Designing a minibinder against an AhpD core domain

One methionine stands out on our target, the alkylhydroperoxidase AhpD core from Bacteroidota. It sits on a helix, and side chains from several parts of the starting design, an 87-residue minibinder, gather around it. Everything we will discuss, structures and outcomes alike, is computed, and none of it has been tested at the bench.

Here is the target: MSTFNIPTREEVSENNQVIFDNLNKGLGFVPNLYATYAHSNTALENYLTFANAKTSLSAKEKEAVNLAVSQVNDCIYCLSAHTTIGKMNGFTDEQILELRAAFSSVNNKLDALAKLAKNITENRGKTDNIVLKISLMLVIPKVI

And here is the starting binder: GRRRSPLSEAELLRAFVELFERNSKNDPPGKPMSSADLRGFAEDFAEFLEEHGADPAARAVRRKLRKAADDPEELREFITKFLAAFV

Folding the sequences together gives this model.
């Protein structure tokens, strides 16, 4: 995890340099995950366009997907982050545990999303969480 | 201010989670974090960033605090994006 080859601003394309500058302006730093995408001339822009685009999923629905994926991948840091985001947005501890187990006893759409996220993650193996999250958001566009 | 090596992203995530837990201790379960506690968390996190040499990030957090005023949705959205960048 901490051994990623992180490019500097000077090592990336001019388009990625503009993106790095915008990230610094908005967040005050360039996250290492985003800098890793900048090894490609296009991947960071595509990711940020998708991540910032309107989706049919609410914040809670996105976290249901993220919790289920994080559990399948056994990513303790991912689980900590998404538990924190989920609680910040109103999930109880019990709801978090259910979503990590890929179900919801209180919301049919969250239940379906968590089950689908688990199934897709298991069938694709334990790949890069960010690529898988993007794929899930593209595959679940208007399903109730 | 001071020139310092930045914290690792794992250290930042750990601090984020710890400060969230400290500031959410009295929030009712099953409801979004209160505006007051969310602001307290953001203030503590900005201070942590300053103490560890991450002044540009601390300034970004403090700027969002000023612009969000009493709009917890805007501040929550910013904090969510900030944390998601580490995972």
């Amino acid at each position: 995890m901490s051994t990623f080859n992180i490019p500097t601003r000077e090592e990336v394309s001019e388009n990625n340099q503009v993106i790095f500058d915008n990230l610094n302006k908005g967040l005050g730093f360039v996250p290492n995950l985003y800098a890793t995408y900048a090894h490609s001339n296009t991947a960071l822009e595509n990711y940020l366009t998708f991540a910032n685009a309107k989706t049919s999923l609410s914040a809670k629905e996105k976290e249901a997907v993220n919790l289920a994926v994080s559990q399948v991948n056994d990513c303790i840091y991912c689980l900590s982050a998404h538990t924190t985001i989920g609680k910040m947005n109103g999930f109880t501890d019990e709801q978090i545990l259910e979503l990590r187990a890929a179900f919801s006893s209180v919301n049919n759409k969250l239940d379906a999303l968590a089950k689908l996220a688990k199934n897709i993650t298991e069938n694709r193996g334990k790949t890069d969480n960010i690529v898988l999250k993007i794929s899930l958001m593209l595959v679940i566009p208007k399903v109730i | 201010g001071r020139r310092r090596s930045p914290l690792s992203e794992a250290e930042l995530l750990r601090a984020f989670v710890e400060l969230f837990e400290r500031n959410s201790k009295n929030d009712p379960p099953g409801k979004p974090m209160s505006s007051a506690d969310l602001r307290g968390f953001a203030e503590d996190f900005a201070e942590f960033l300053e103490e560890h040499g991450a002044d540009p990030a601390a300034r970004a957090v403090r700027r969002k605090l000023r612009k969000a005023a009493d709009d917890p949705e805007e501040l929550r959205e910013f904090i969510t994006k900030f944390l998601a960048a580490f995972v």

That methionine is the target's Met88, and its helix also offers Ala81, Thr84 and Ile85. The binder's first and fourth helices lie against this surface, while its third reaches a second patch, the target's Leu27 and the loop through Gly28 and Phe29. Each candidate makes replacements in the baseline, the best binder so far, and is compared with it.

We begin with Arg76Leu and Leu83Phe, both in helix 4. Arg76 lies against the target's Met88 and Asn89, and Leu83 against Ala81, Thr84 and Ile85. This candidate scores far below the baseline. No reliable binding arrangement emerges, so we have no new contacts to read. A phenyl ring may be too bulky for the leucine's place, but losing the arginine could matter as much.

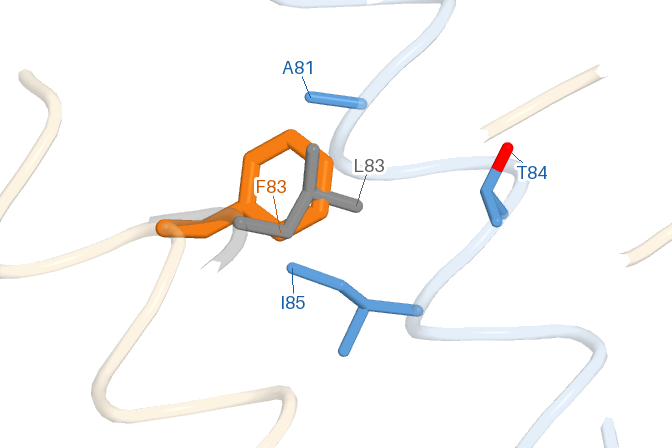
Leu83Phe, overlaid on the earlier pose beside target Ala81, Thr84 and Ile85, with the old side chain gray, the new one orange and target residues blue. Dashes in these pictures mark polar contacts in a single prediction; the text follows the consensus of the predictions, so the two can differ.

Ala60Gly removes a methyl group in helix 3 that rests on the target's Leu27. Predicted binding is about the same, and the baseline stays. Glycine only grazes Leu27, while the binder's Ala57 picks up target Phe29, so the methyl seems to be dispensable.

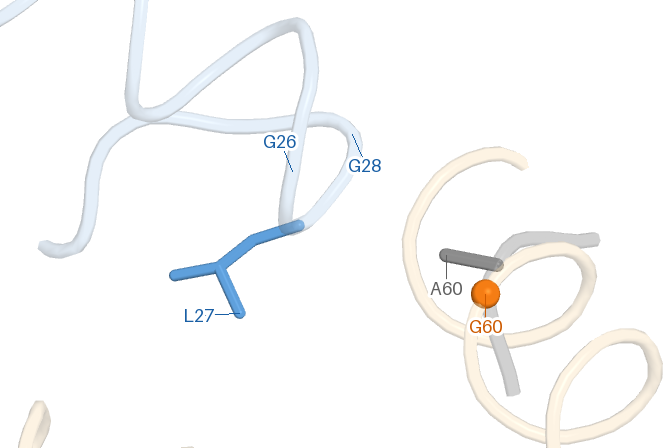
Ala60Gly beside target Gly26, Leu27 and Gly28.

In helix 1, Glu9 lies against the target's Asn32 and hydrogen bonds to its side chain and backbone. With Glu9Thr, predicted affinity falls. Threonine touches target Tyr77 instead, and contacts with Lys25, Leu27 and Met88 are lost elsewhere on the target. The shorter side chain probably cannot reach Asn32 to hold this end of the binder in place.

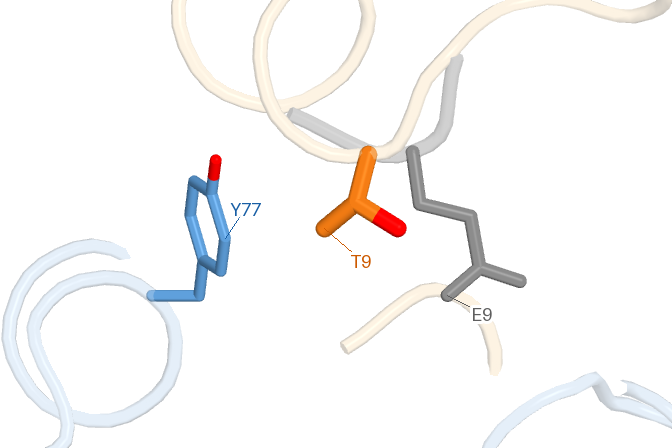
Glu9Thr near target Tyr77, with the old binder overlaid on the new pose.

Now take Phe20Lys with Phe86Trp. Phe20, in helix 1, covers the target's Thr84, Lys87 and Met88, and Phe86, in helix 4, meets Phe29. The pair underperforms badly in silico, with no dependable placement on the target. Lysine would bring a positive charge close to target Lys87, and tryptophan needs more room than phenylalanine, so either could be responsible.

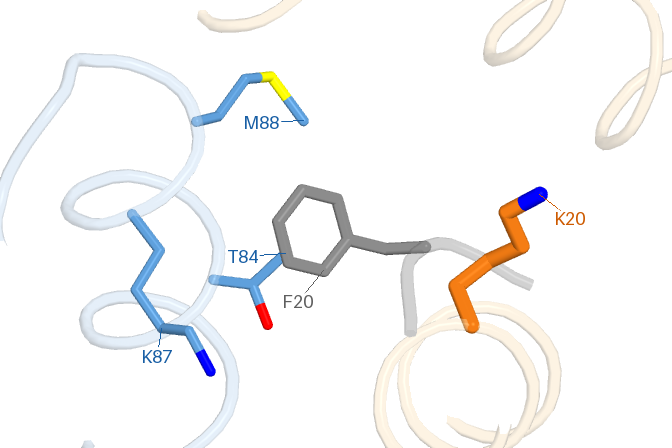
Phe20Lys, overlaid on the earlier pose beside target Thr84, Lys87 and Met88.

Ala60Leu and Ile79Trp enlarge two side chains, which touch the target's Leu27 and Met88 respectively. By the score, the candidate is inferior. Both new residues keep those partners, but the binder's Thr80 loses target Ile85. Extra bulk at either site may be nudging helix 4 away.

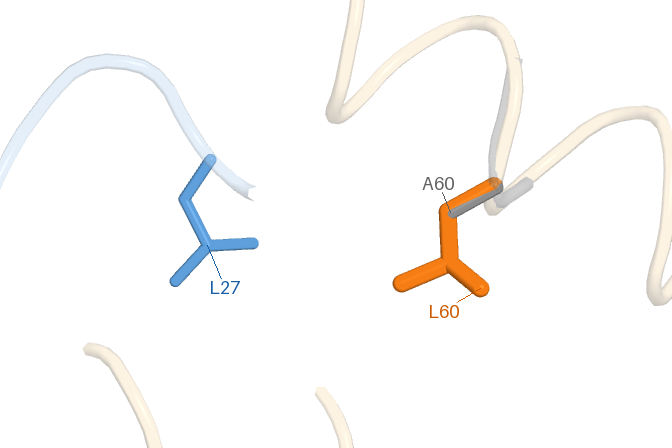
Ala60Leu at target Leu27, with the old binder overlaid on the new pose.

Next come Leu12Met and Ala57Val. Leu12, in helix 1, has no consistent partner on the target, while Ala57, in helix 3, touches Gly28. Predicted binding is stronger, and both replacements enter the baseline. Valine reaches target Phe29 as well as Gly28, methionine brushes the same ring, and the binder's Glu9 adds contacts with target Phe29 and Pro31. Better enclosure of that greasy ring is a plausible explanation, though we cannot divide the credit.

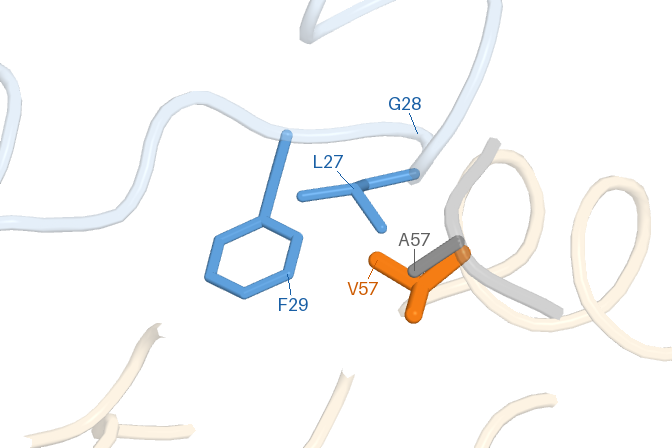
Ala57Val beside target Leu27, Gly28 and Phe29.

Ala60Asn puts an amide where the alanine meets the target's Leu27. It scores below the new baseline. The contact survives, but a polar group is a poor partner for leucine. Taken with the glycine and leucine candidates, this suggests that position 60 is best kept small.

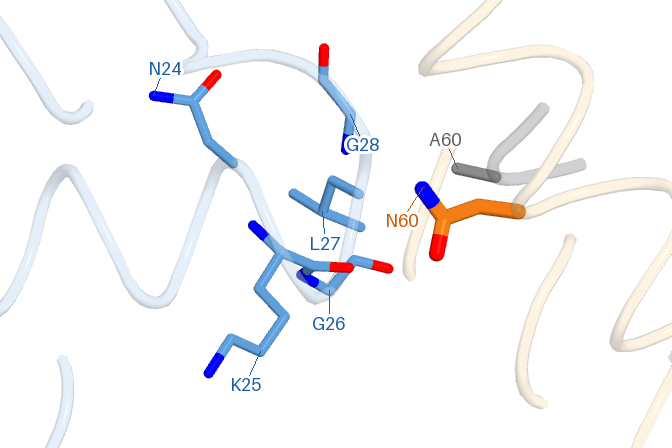
Ala60Asn beside the target stretch from Asn24 to Gly28.

Ile79Leu moves one branch of a helix 4 side chain that presses on the target's Met88. Predicted affinity rises sharply, and the leucine is carried forward. It still contacts Met88, while the binder's Thr80 gains a hydrogen bond to target Asn89 and its Pro32 picks up Gly90, although its Met33 no longer packs against Met88. Leucine branches farther from the backbone and favors helices more than isoleucine does, which may let helix 4 settle more closely. Tryptophan also touched Met88 from here, so shape appears to count for more than mere contact.

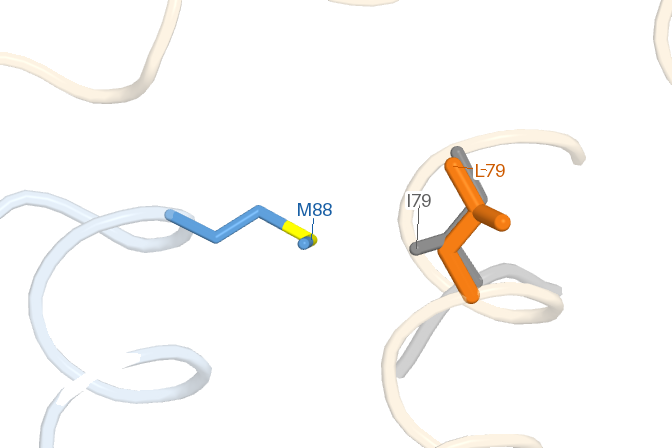
Ile79Leu against target Met88.

Arg14Glu reverses a charge in helix 1, at a residue with no lasting target contact. The score is essentially unchanged, so we keep arginine. Glutamate does hydrogen bond to the target's Tyr77, but perhaps that bond only replaces those it would make with water.

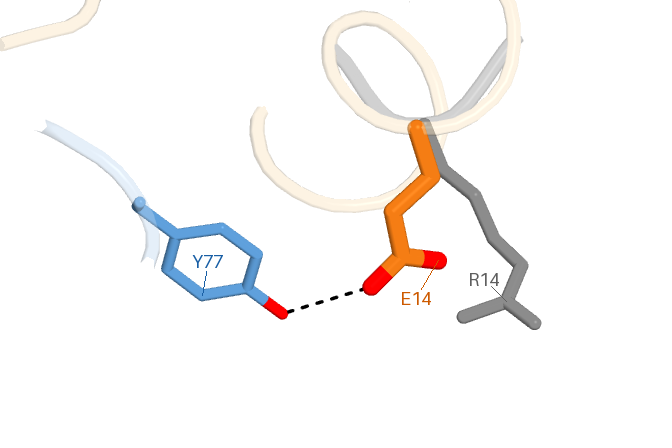
Arg14Glu near target Tyr77.

Glu9His returns to the glutamate, which now touches the target's Phe29, Pro31 and Asn32 and hydrogen bonds to the Asn32 backbone. Predicted binding is weaker. Yet histidine keeps all of this and adds a hydrogen bond to the Asn32 side chain, so the contacts do not explain the result. Glutamate's charge or flexibility, which threonine also lacks, may matter.

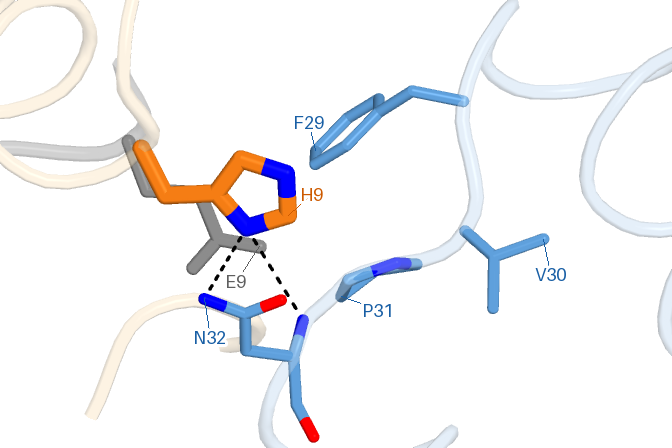
Glu9His beside target Phe29, Val30, Pro31 and Asn32.

Consider Phe20Tyr with Pro32Arg. Phe20 lies over the target's Thr84, Lys87 and Met88, and Pro32, in the loop after helix 1, rests on Asn89 and Gly90. The candidate underperforms in silico. Tyrosine loses Lys87, and arginine trades Gly90 for Met88. The binder's Met33 and Arg76 also lose their hydrogen bonds to the Met88 backbone, and its Leu38 lets go of that residue. Either the added hydroxyl or a looser loop could be disturbing this cluster.

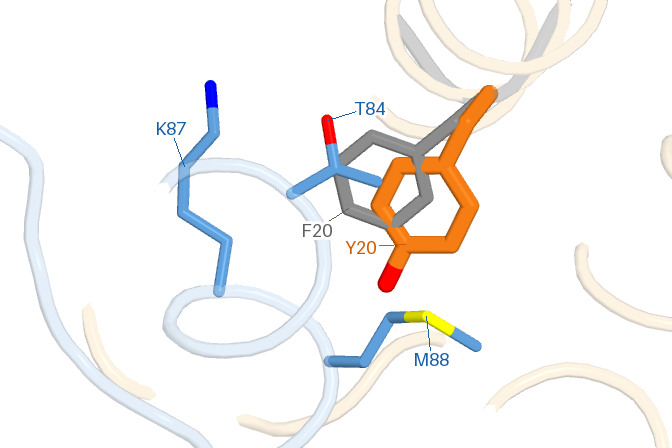
Phe20Tyr beside target Thr84, Lys87 and Met88.

Met33Pro alters the neighboring loop residue, whose backbone hydrogen bonds to that of the target's Met88. It scores level with the baseline and is not adopted. Proline, which has no backbone NH, gives up the bond but nestles against Met88. Elsewhere the binder's Leu13 gains target Ala81 and its Phe78 loses Leu27, and the changes apparently balance.

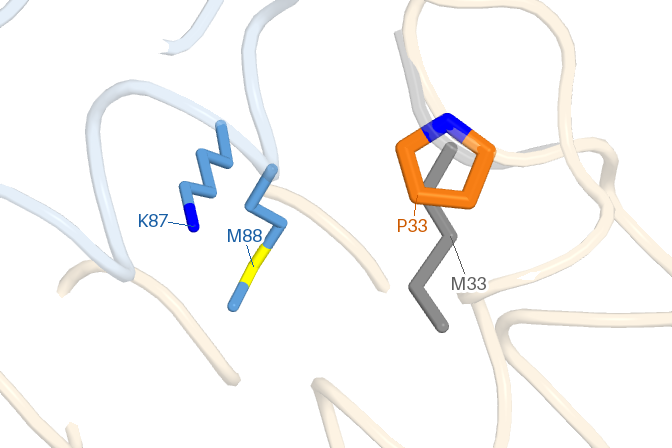
Met33Pro beside target Lys87 and Met88.

Pro32Leu replaces the proline lying on the target's Asn89 and Gly90, and comes with Arg62Phe, at a helix 3 position without a regular target partner. Predicted affinity falls steeply, and the complex has no trustworthy pose. The loop may need proline's rigidity, which would also fit the arginine candidate, but both times a second replacement clouds the picture.

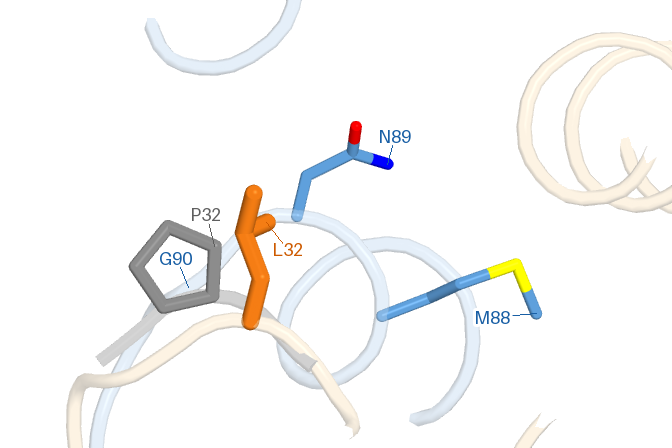
Pro32Leu beside target Met88, Asn89 and Gly90.

Phe41Ser removes a ring in helix 2 that only skims the target's Met88. The candidate is neither superior nor inferior by the score, and the baseline holds. Serine makes no steady target contact, and a few contacts reshuffle around the target's Tyr77, Ala81 and Met88. The ring seems to contribute little to the interface, though that says little about its role in the binder's own fold.

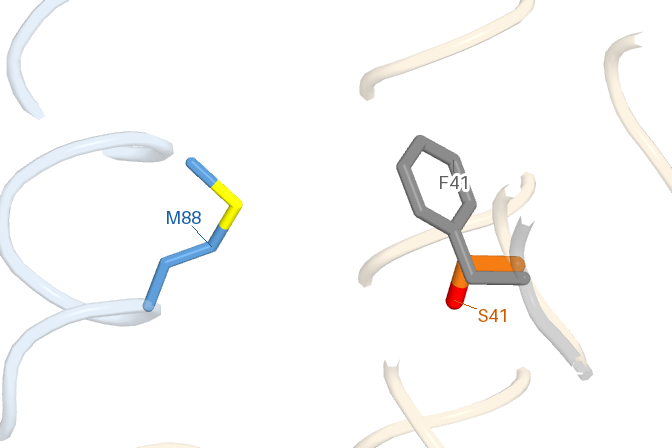
Phe41Ser near target Met88.

Phe82Tyr adds a hydroxyl to a helix 4 ring that sits against the target's Phe29. Here predicted binding is weaker. Tyrosine keeps Phe29 and reaches Leu27, but the binder's Phe78 loses Leu27, while its Leu13 gains target Ala81. The hydroxyl probably intrudes on a nonpolar patch without finding a hydrogen bond in return.

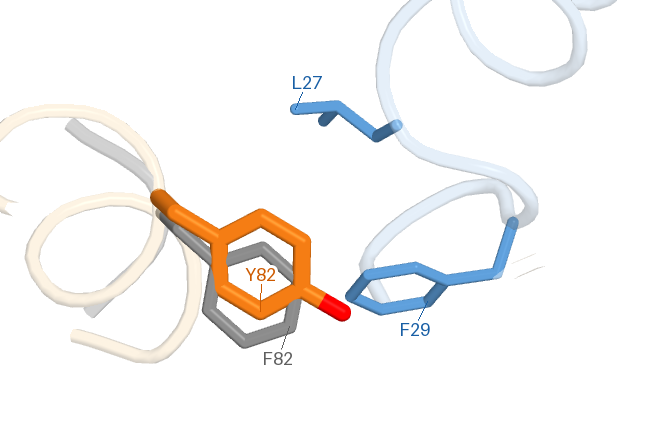
Phe82Tyr beside target Leu27 and Phe29.

Another candidate combines Glu9Thr with Leu83Asp. Glu9 engages the target's Phe29, Pro31 and Asn32, and Leu83 sits among Ala81, Thr84 and Ile85. It scores far below the baseline. The binder shifts, threonine lands on target Ile6 and Tyr77, and aspartate holds no stable contact. Other contacts with the target's Tyr77, Met88 and Gly90 go too. Threonine alone was already costly on an earlier baseline, and a charge facing this largely nonpolar surface likely adds to the damage.

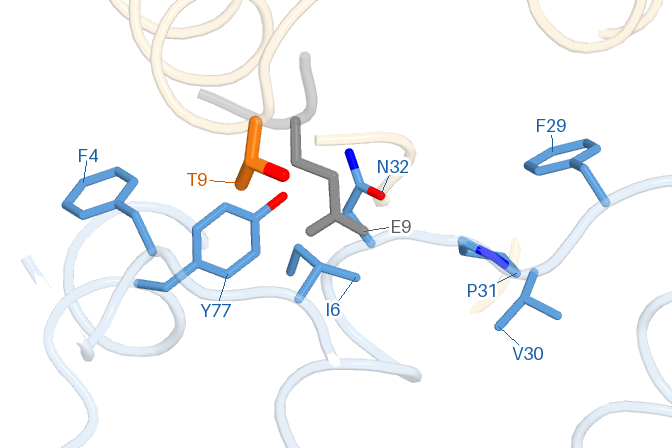
Glu9Thr among target Phe4, Ile6, Tyr77 and the loop from Phe29 to Asn32.

Ala10Lys and Met12Phe both lie in helix 1, where the alanine touches the target's Tyr77 and the methionine now rests on Phe29. This pair is markedly inferior by the score. Lysine keeps Tyr77, but phenylalanine finds no consistent partner, and the binder's Glu9 loses Phe29 too. A rigid ring may be unable to follow methionine's path to Phe29, though the lysine could share the blame.

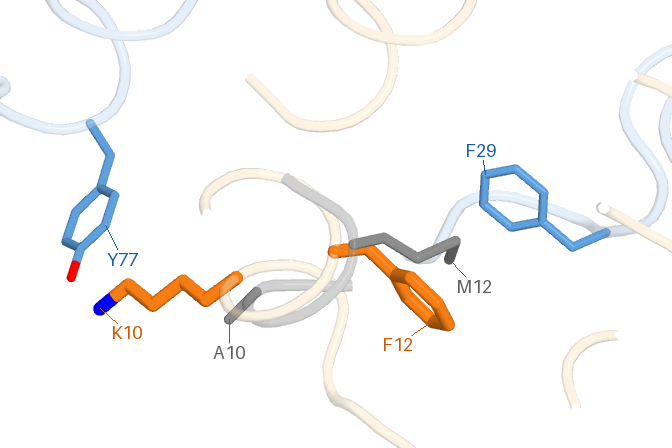
Ala10Lys and Met12Phe near target Phe29 and Tyr77.

The best design, then, carries Leu12Met, Ala57Val and Ile79Leu, and its predicted binding is far stronger than that of the start, with a confidently modelled interface.

Its sequence is: GRRRSPLSEAEMLRAFVELFERNSKNDPPGKPMSSADLRGFAEDFAEFLEEHGADPVARAVRRKLRKAADDPEELREFLTKFLAAFV

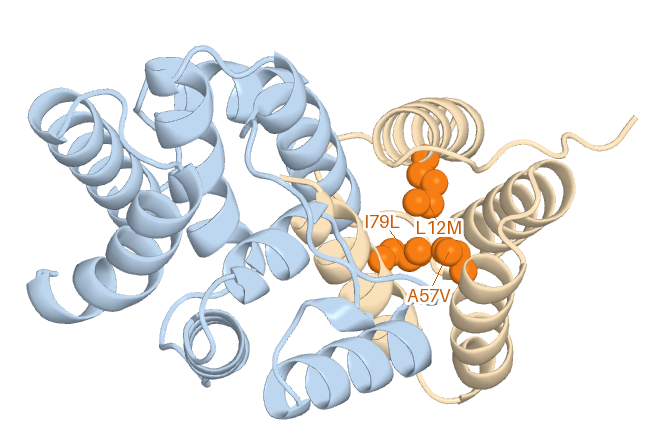
The whole final complex, with the target pale blue, the binder pale orange and the side chains that differ from the start as orange spheres.

So what does this target want? The predictions favor a close-fitting, mostly nonpolar collar around its Met88, made of the binder's Phe16, Phe20, Leu38 and Leu79, with that last leucine the clearest single gain. At the rim, the modelled binder hydrogen bonds through Met33 and Arg76 to the Met88 backbone and through Thr80 to target Asn89, and its Glu21 forms a salt bridge with target Lys87. Leucine at binder position 83 and proline at 32 look worth keeping, though they were only replaced in pairs.

Around the target's Phe29, the predictions favor methionine at binder position 12 together with valine at 57, and phenylalanine at 82 and, less certainly, 86. They also favor glutamate at 9, facing target Asn32, and a small residue at 60, facing Leu27. Binder positions 14, 33 and 41 each tolerate the one replacement tried. What the predictions discourage is extra bulk in snug places, polar or charged groups against the nonpolar patches, and assuming that one more hydrogen bond makes a better binder.